The binder covers a surface built from several strands of a translation elongation factor-like protein from Candidatus Niyogibacteria, along with a short helical turn and a loop rich in glutamate.

Target: MAKDKPLGKVSHYFDKAMVAVIKLDGGLKVGDEVKFVKGEEEFSQTIDSMQIEHESIKSAKKGQETAVKVNQPAREGTLVYKA

The binder is an antibody Fv, with a heavy chain (HC) and a light chain (LC).

Starting design: VH: EVKLVESGEGLVKPGGSLKLSCAASGFTFDLYGMSWVRQTPEKRLDWVAYIKSDGSKKYYADTVKGRFTISRDNARNTLYLQMSSLKSEDTAMYYCTRGGQASPLFGLQVWGTGTTVTVSS VL: DIVMTQSQKFMSTSVGDRVSVTCKASQNIGLYLAWYQQKSGQSPKVVIYSADYRHSGVPDRFTGSGSGTDFTLTISNVQSEDLAEYFCHQLYNIPGTFGGGTKLEIK

Here is the predicted structure of the unmutated complex.
């Protein structure tokens, strides 16, 4: 079931900055709609910005970690799905 | 174990050249941007240069621009700093450093052991 | 360049005390601030990043606070092994700049 495969997992969450670092298992682009899931908690959002190192990026691929601004807390271990 | 080990220490005359190396181990080197940071005899820390994980962009402090070249060999897990036109104010302990993969919010998570450059008549 | 100022170059304290090291940025850097500890003869080591996030293995008596321009590293219940120099570092832009350092001495 392809819909059950996560796009990635949150490896680090900066609480005050509201920045989630996502270790990717698949491609992600600015403008994608994603769902963050941890236990019974979930929320969706559009990816408005992505960062690697010191740069804003438009896309990232499997094996990379990217920093993403999130609208709600996305703590370590949160799974990320393409919506 | 994540490790960074610098080498290439030397005593050079003003105007001379020296190449520093940094051997990286214990992590996937080509996923991380790398920096050189130096510490003067007065203990001041100065950022020197940064190179992106894939080598596609390089950034330099104004004080070394045009004299120093940062480079990397991802196949050999090695970071380099080619220094030329050395001045007495370049005397310092030079550290190889690694930040976070995704964001500068991580700070400089890994520091090497340092290698000494002395520029003296 | 963003200037990072640590106004206290030296601080003396006693085991069990609480000490605060301050750092001021010349412009708003948000939360892009790290604190490094450097013991004599050693390389710097990160203790706090993102202003208040404690690095793995750092005792919980180390806390970071502040945002924008004013930042503080607080060490509660100071221990003898906390004798070191402490540097703040902004990573808001390139070049990332360091404070001048604060040397903590234990009496």
């Amino acid at each position: 079931m392809a819909k059950d495969k996560p796009l990635g997992k949150v490896s680090h969450y900066f609480d005050k900055a509201m920045v989630a670092v996502i270790k990717l298992d698949g491609g992600l682009k600015v403008g994608d709609e994603v769902k963050f899931v941890k236990g019974e908690e979930e929320f969706s959002q559009t990816i408005d910005s992505m960062q690697i190192e010191h740069e804003s990026i438009k896309s990232a691929k499997k094996g990379q970690e990217t920093a993403v601004k999130v609208n709600q807390p996305a703590r370590e271990g949160t799974l990320v799905y393409k919506a | 174990e994540v490790k960074l080990v610098e080498s290439g220490e030397g005593l050079v005359k003003p105007g001379g050249s020296l190449k520093l190396s940094c051997a990286a181990s214990g992590f996937t080197f080509d996923l991380y941007g790398m920096s050189w940071v130096r510490q003067t005899p007065e203990k001041r820390l100065d950022w020197v240069a940064y190179i992106k994980s894939d080598g596609s962009k390089k950034y330099y402090a104004d004080t070394v621009k045009g004299r120093f070249t940062i480079s990397r060999d991802n196949a050999r897990n090695t970071l380099y700093l080619q220094m030329s036109s050395l001045k007495s104010e370049d005397t310092a302990m030079y550290y190889c450093t690694r930040g976070g993969q995704a964001s500068p919010l991580f700070g400089l998570q890994v520091w090497g052991t340092g290698t000494t450059v002395t520029v003296s008549s | 360049d963003i200037v990072m100022t640590q106004s206290q170059k030296f601080m003396s304290t006693s085991v069990g005390d609480r000490v605060s090291v301050t750092c001021k940025a010349s412009q708003n850097i948000g939360l892009y601030l790290a604190w490094y500890q450097q013991k004599s003869g050693q390389s710097p080591k990160v203790v706090i990043y993102s202003a208040d996030y404690r690095h793995s293995g750092v005792p919980d008596r180390f806390t970071g606070s502040g945002s924008g321009t004013d930042f503080t590293l607080t060490i509660s219940n100071v221990q003898s092994e906390d004798l070191a120099e402490y540097f703040c570092h902004q990573l808001y832009n390139i070049p990332g700049t360091f404070g001048g350092g604060t040397k903590l001495e234990i009496k």

Numbering runs sequentially along each chain, and residues without an HC or LC label belong to the target. All structures and binding outcomes here come from computation, not experiment.

The strands present His12, Phe14, Val21 and Glu65 through Ala67, the turn carries Asp15, Lys16 and Ala17, and the loop displays Glu53, His54 and Glu55. At the start, HC CDR-H2 faces the loop, CDR-H3 spans loop and strands, and the LC lies mainly over His12, Phe14 and the turn. Each step mutates the best design so far and is compared with it.

The first step is LC Y49F, at a framework tyrosine that packs against His12 and Phe14 and hydrogen-bonds to His12. Following this mutation, predicted binding is reduced. LC Phe49 keeps the packing but cannot make the hydrogen bond, which suggests that the hydroxyl is a useful partner for the histidine. The tyrosine stays.

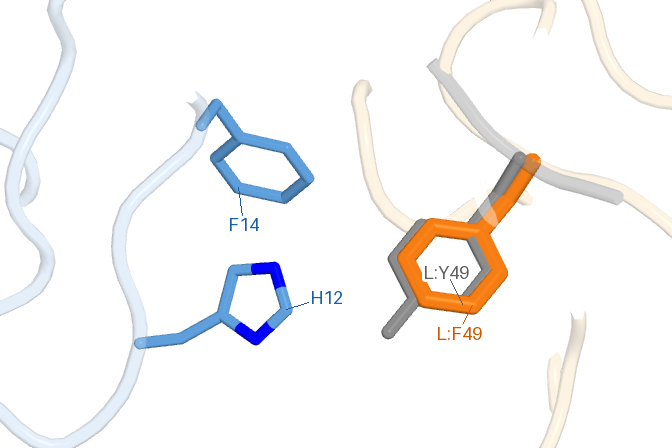
LC Y49F beside His12 and Phe14, with the old side chain in gray, the new one in orange and target residues in blue. Throughout, dashed lines are the polar contacts of just the one model drawn; the discussion ignores those that don't recur across predictions.

Next comes HC Y50L/P104W/F106Y. HC Tyr50 hydrogen-bonds to Glu53 and rests against His54, HC Pro104 also lies on His54, and HC Phe106 covers His12, Phe14 and Val21. The combination improves predicted binding and becomes the best design so far. HC Leu50 has no lasting target contact, HC Tyr106 keeps the same three partners, and HC Trp104 spreads over both Glu53 and His54. Nearby, HC Lys52 gains contacts with Glu53, and LC Tyr32 replaces LC Ile94 against His54. Broader coverage of the loop may explain the gain, though this step cannot separate the three mutations.

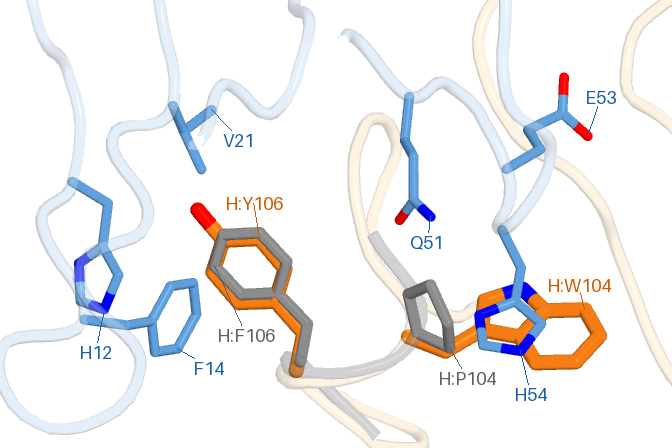
HC F106Y and P104W with His12, Phe14, Val21, Gln51, Glu53 and His54.

LC Y32Q changes the CDR-L1 tyrosine now lying against His54. Here the mutation lowers computed binding and is dropped. The glutamine only grazes His54, and HC Ala102 loses its backbone hydrogen bond to Glu53 and its packing on Glu65 and Thr66. New contacts from HC Trp104 to Gln51 and Ala67, and from LC Tyr53 to Asp15, apparently do not compensate. An aromatic ring beside His54 may help keep CDR-H3 seated.

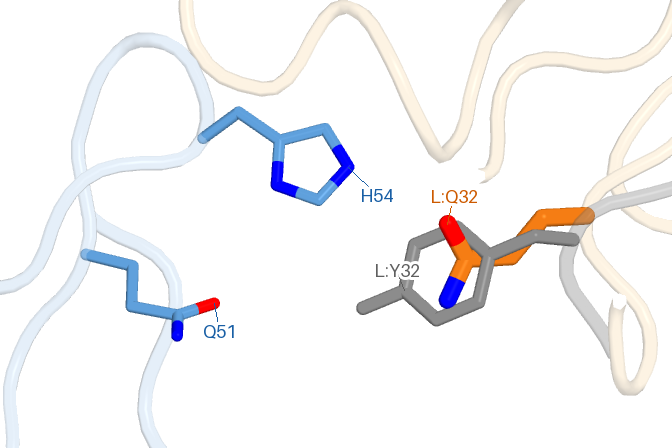
LC Y32Q with Gln51 and His54.

HC S53N replaces a CDR-H2 serine that hydrogen-bonds to Glu53 through both backbone and side chain. This variant is predicted to bind the target worse. The asparagine keeps the backbone bond, but its side chain merely packs against the glutamate. The short hydroxyl probably has the better reach and angle for the carboxylate, and serine is retained.

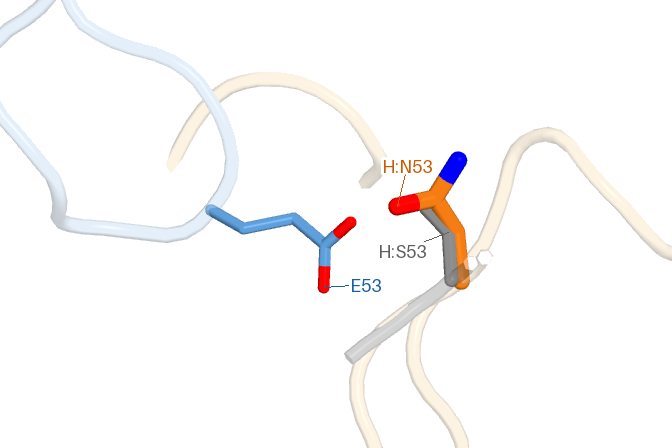
HC S53N next to Glu53.

In HC Y32L/Y59T/Q101R, HC Tyr32 has no regular target contact to begin with, and HC Tyr59 only brushes Glu55. HC Gln101 pairs backbone to backbone with Glu53, packs on Glu65 and hydrogen-bonds to that residue's backbone. The set is predicted to strongly disfavor complex formation and is discarded. HC Arg101 forms a salt bridge with Glu65 but loses both hydrogen bonds, while HC Leu32 grazes Glu53 and HC Thr59 is out of contact. An exposed charge pair may be a poor trade for bonds to the target backbone, although the other mutations could contribute.

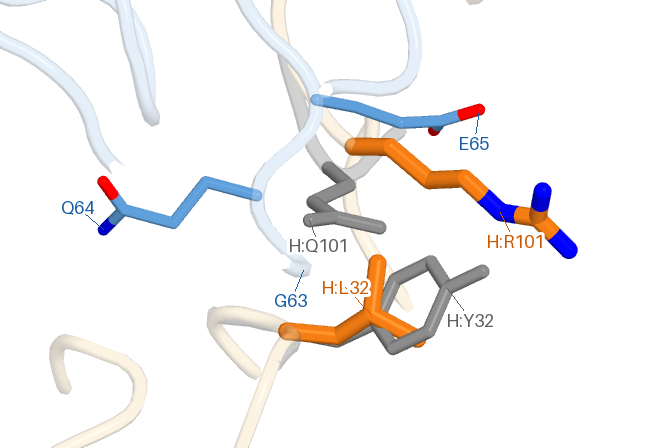
HC Q101R and Y32L with Gly63, Gln64 and Glu65.

HC S103F is combined with LC L31K/Y92E. HC Ser103 lightly touches Ala67, LC Leu31 packs against Lys16 and Ala17, and the LC Tyr92 backbone hydrogen-bonds to His54. Following these mutations, predicted binding is sharply reduced, and none is kept. The variant has no reliable modelled pose, so its contacts cannot explain the result. Crowding near Ala67 and a positive charge beside Lys16 are both possible causes.

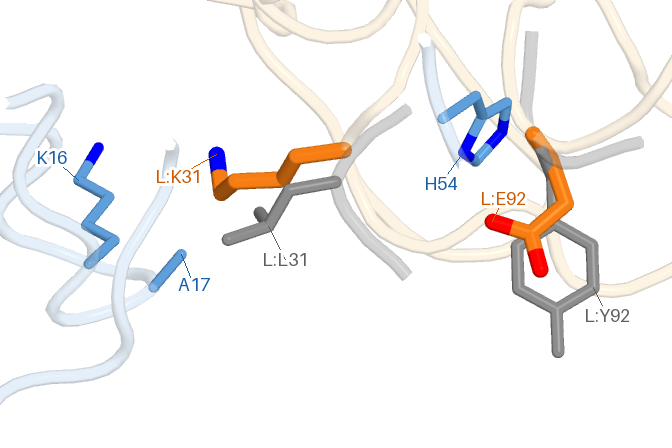
LC L31K and Y92E with Lys16, Ala17 and His54.

HC G33H adds a side chain to a CDR-H1 glycine at the fringe of Glu53. It greatly weakens predicted binding, so glycine stays. The histidine makes no more contact with Glu53 than before, while His54 loses its hydrogen bond to the LC Tyr92 backbone and gains one to the HC Ala102 backbone. The added bulk may shift how the target loop sits.

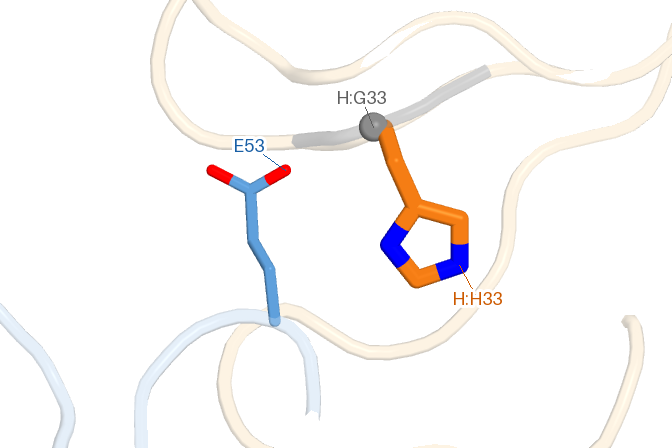
HC G33H next to Glu53.

HC W104P restores the original proline in place of the tryptophan covering Glu53 and His54. Here the mutation lowers computed binding by a wide margin, and the tryptophan is retained. Proline reaches only His54, the backbone bond between HC Ala102 and Glu53 disappears, and LC Tyr32 comes away from His54. This single change shows that HC Trp104 matters in this design, probably because its broad ring both covers the loop and supports neighboring contacts.

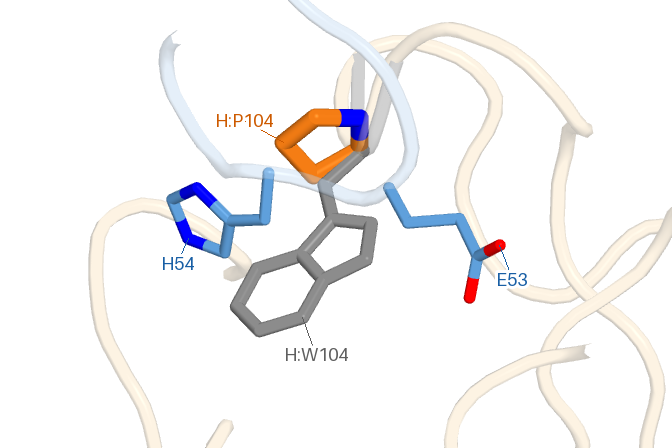
HC W104P with Glu53 and His54.

LC Y53F removes the hydroxyl from a CDR-L2 tyrosine that packs on His12 and Phe14 and, in the current design, hydrogen-bonds to the backbone of Tyr13 and Asp15. The variant is predicted to bind the target better and becomes the best design so far. Phenylalanine preserves the packing without those bonds. The contacts alone do not explain the gain, but the bonds may not repay the cost of stripping water from the hydroxyl.

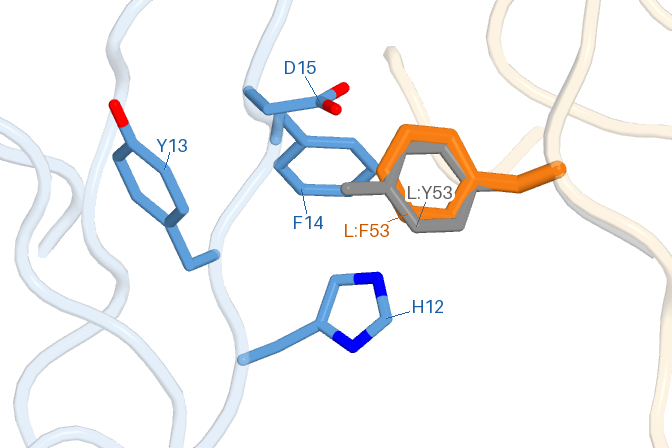
LC Y53F with His12, Tyr13, Phe14 and Asp15.

The next step joins HC S53N/K57D with LC Y49R. HC Ser53 hydrogen-bonds to Glu53, HC Lys57 forms a salt bridge with Glu55, and LC Tyr49 engages His12 and Phe14. In the prediction, this set heavily disfavors complex formation, and it is dropped. No dependable pose emerges. S53N was already unfavorable alone, an aspartate could repel Glu55, and arginine may be a poor substitute for a ring at His12 and Phe14.

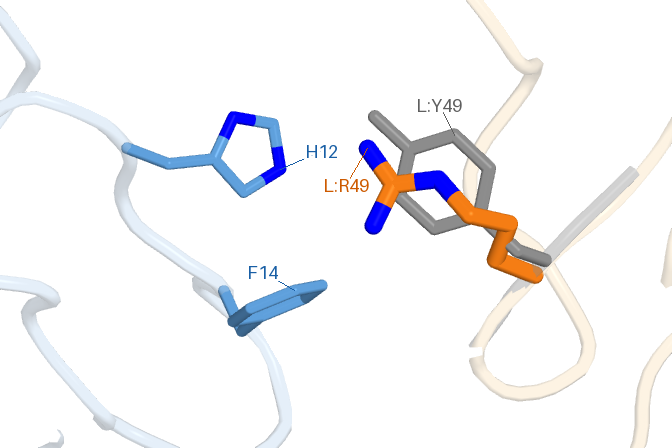
LC Y49R with His12 and Phe14, the variant laid onto the earlier design's pose.

HC Y59F is tried with LC D52S/L91I. HC Tyr59 and LC Leu91 only skim Glu55 and His54, respectively, whereas LC Asp52 forms a salt bridge with Lys16 while sitting near the like-charged Asp15. Following these mutations, predicted binding is reduced, and the set is left behind. LC Ser52 hardly reaches Lys16, the other two positions lose their light contacts, and LC Phe53 gains packing on Asp15. Losing the salt bridge plausibly outweighs any relief from repulsion, though that effect is not isolated.

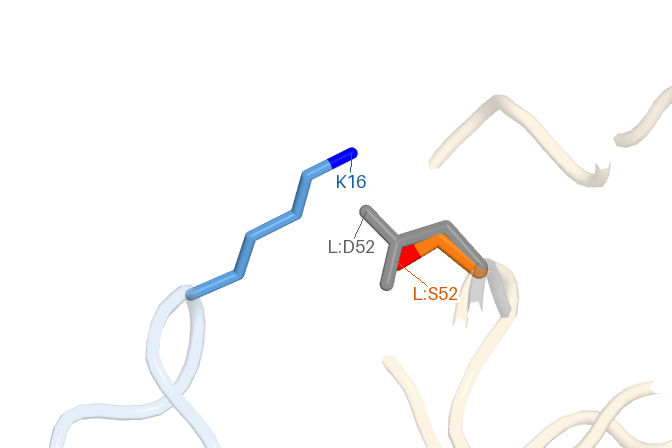
LC D52S next to Lys16.

HC S103T with LC I94Y/P95R alters the serine that brushes Ala67 and two CDR-L3 residues with no persistent target contact. The combination improves predicted binding and is carried forward as the best design so far. HC Thr103 packs against both Phe14 and Ala67, while LC Tyr94 and LC Arg95 remain out of steady contact. The extra methyl group may fill a small hydrophobic gap, but the LC mutations could also act indirectly.

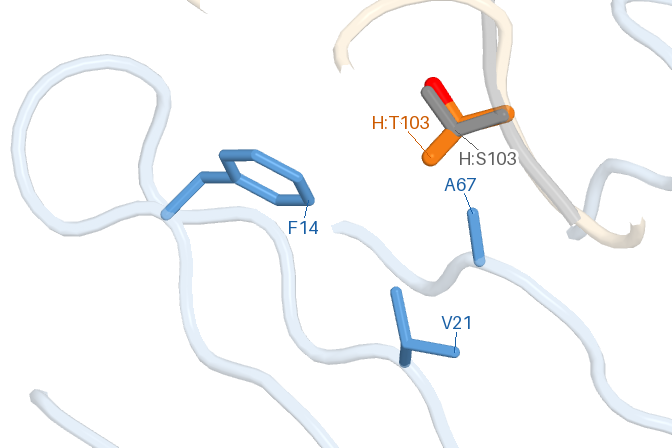
HC S103T with Phe14, Val21 and Ala67.

HC G33R/K57Y with LC L91I changes the glycine near Glu53, the lysine paired with Glu55 and the leucine at the edge of His54. Here the mutations lower computed binding steeply and are not adopted. HC Arg33 only grazes Glu53 despite its complementary charge, and HC Tyr57 and LC Ile91 make no stable contact. HC Lys52 and HC Trp104 also lose their hold on Glu53. Crowding at HC position 33, as suspected with histidine, may compound the loss of the salt bridge.

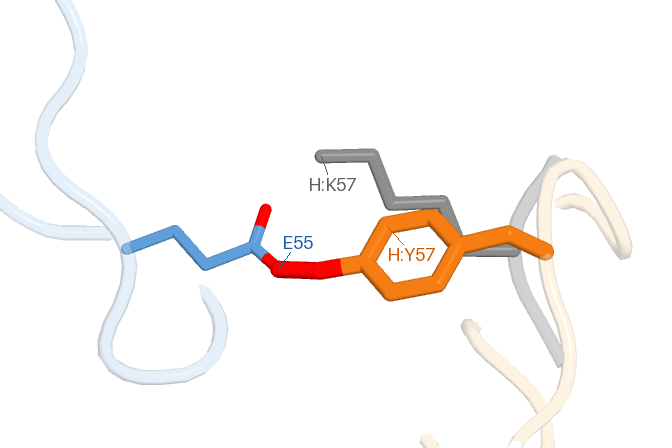
HC K57Y next to Glu55.

In HC K52Y with LC Y32N/F53V, the lysine being replaced packs on Glu53, hydrogen-bonds to its backbone and forms a salt bridge with Glu55. LC Tyr32 rests on His54, and LC Phe53 on His12 and Phe14. This variant is predicted to bind far worse and is discarded. HC Tyr52 packs against both glutamates and hydrogen-bonds to Glu55, but offers no charge. LC Asn32 scarcely touches His54, LC Val53 falls out of contact, and HC Trp104 leaves Glu53. The decline may reflect losses on both the loop and the strands.

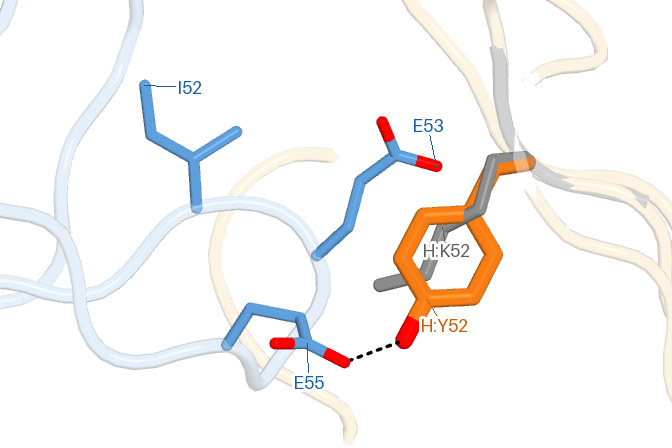
HC K52Y with Ile52, Glu53 and Glu55.

HC K57Y/Y106L with LC L91T replaces the lysine bridging to Glu55, the tyrosine over His12, Phe14 and Val21, and the leucine skimming His54. The set is expected to strongly disfavor complex formation and is dropped. HC Tyr57 and LC Thr91 have no lasting contact, HC Leu106 keeps His12 and Phe14 but misses Val21, and HC Trp104 again slips off Glu53. The missing salt bridge and thinner hydrophobic coverage are both plausible contributors.

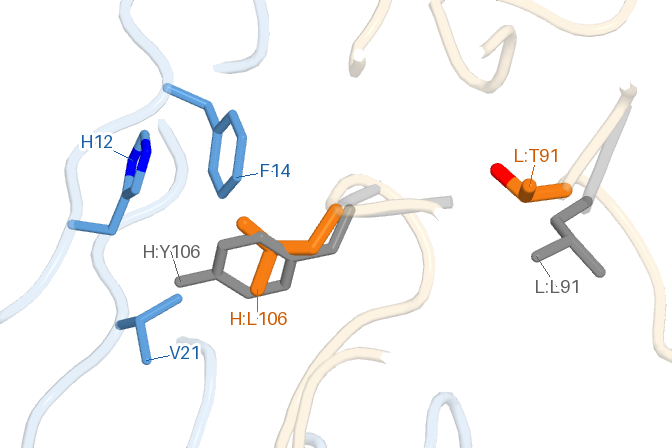
HC Y106L and LC L91T with His12, Phe14 and Val21.

HC L105N with LC L31S/F53Y makes three nonpolar side chains more polar. HC Leu105 packs on Phe14, LC Leu31 on Lys16 and Ala17, and LC Phe53 on His12 and Phe14. Following these mutations, predicted binding is greatly reduced, and they are not kept. HC Asn105 still touches Phe14, but LC Ser31 loses the turn. LC Tyr53 regains its bonds to the target backbone and adds one to the Asp15 side chain, while His54 trades its bond with LC Tyr92 for several with CDR-H3. The extra hydrogen bonds seemingly cannot replace nonpolar packing, consistent with the earlier preference for LC Phe53.

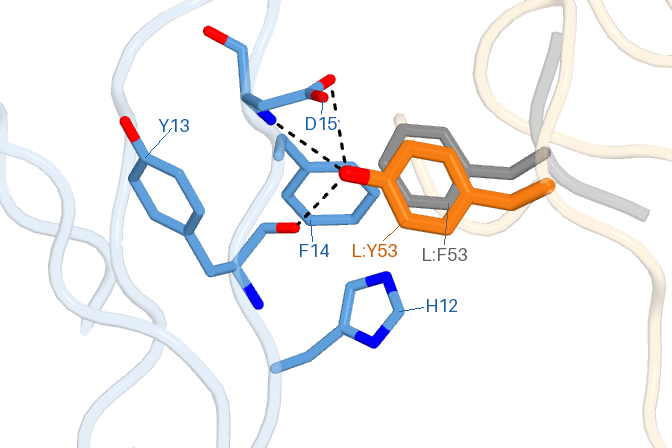
LC F53Y with His12, Tyr13, Phe14 and Asp15.

The best design overall carries HC Y50L/S103T/P104W/F106Y and LC Y53F/I94Y/P95R. Its interface is modelled with confidence, and it is predicted to bind far better than the starting design.

Final design: VH: EVKLVESGEGLVKPGGSLKLSCAASGFTFDLYGMSWVRQTPEKRLDWVALIKSDGSKKYYADTVKGRFTISRDNARNTLYLQMSSLKSEDTAMYYCTRGGQATWLYGLQVWGTGTTVTVSS VL: DIVMTQSQKFMSTSVGDRVSVTCKASQNIGLYLAWYQQKSGQSPKVVIYSADFRHSGVPDRFTGSGSGTDFTLTISNVQSEDLAEYFCHQLYNYRGTFGGGTKLEIK

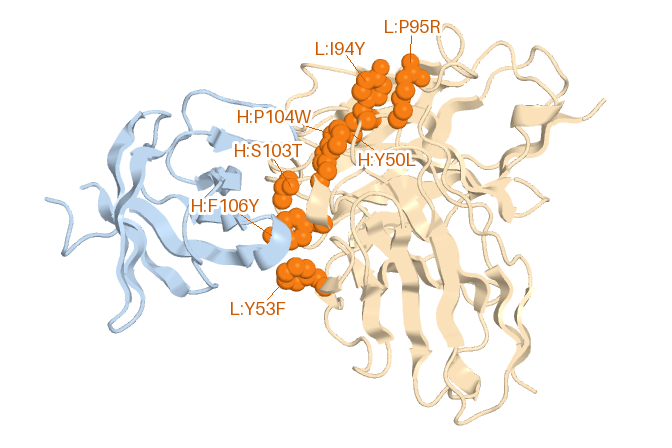
The whole final complex, with the target in pale blue, the binder in pale orange and side chains that differ from the start as orange spheres.

On the patch formed by His12, Phe14, Val21 and Ala67, the predictions favor aromatic and hydrophobic cover. LC Tyr49, LC Phe53 and HC Tyr106 supply rings, with HC Leu105 and the compact HC Thr103 alongside. Hydroxyl groups are judged by position: one is favored at LC 49, where it bonds to His12, and disfavored at LC 53. At the turn, the preferred designs keep LC Leu31 against Lys16 and Ala17, and the acidic LC Asp52 paired with Lys16.

On the loop, the predictions favor a large ring at HC 104 over Glu53 and His54, an aromatic at LC 32 beside His54, and a small hydroxyl at HC 53 for Glu53. The preferred designs also keep HC Lys52 and HC Lys57 facing Glu55, and the backbone bonds from HC Gln101 and HC Ala102 to Glu53. The lysines, like the residues at the turn, were only changed in combination, so their individual importance is less certain. The predictions argue against bulk at HC 33, against shrinking the contacting rings, and against adding charges or hydrogen bonds at the expense of existing packing and backbone pairing.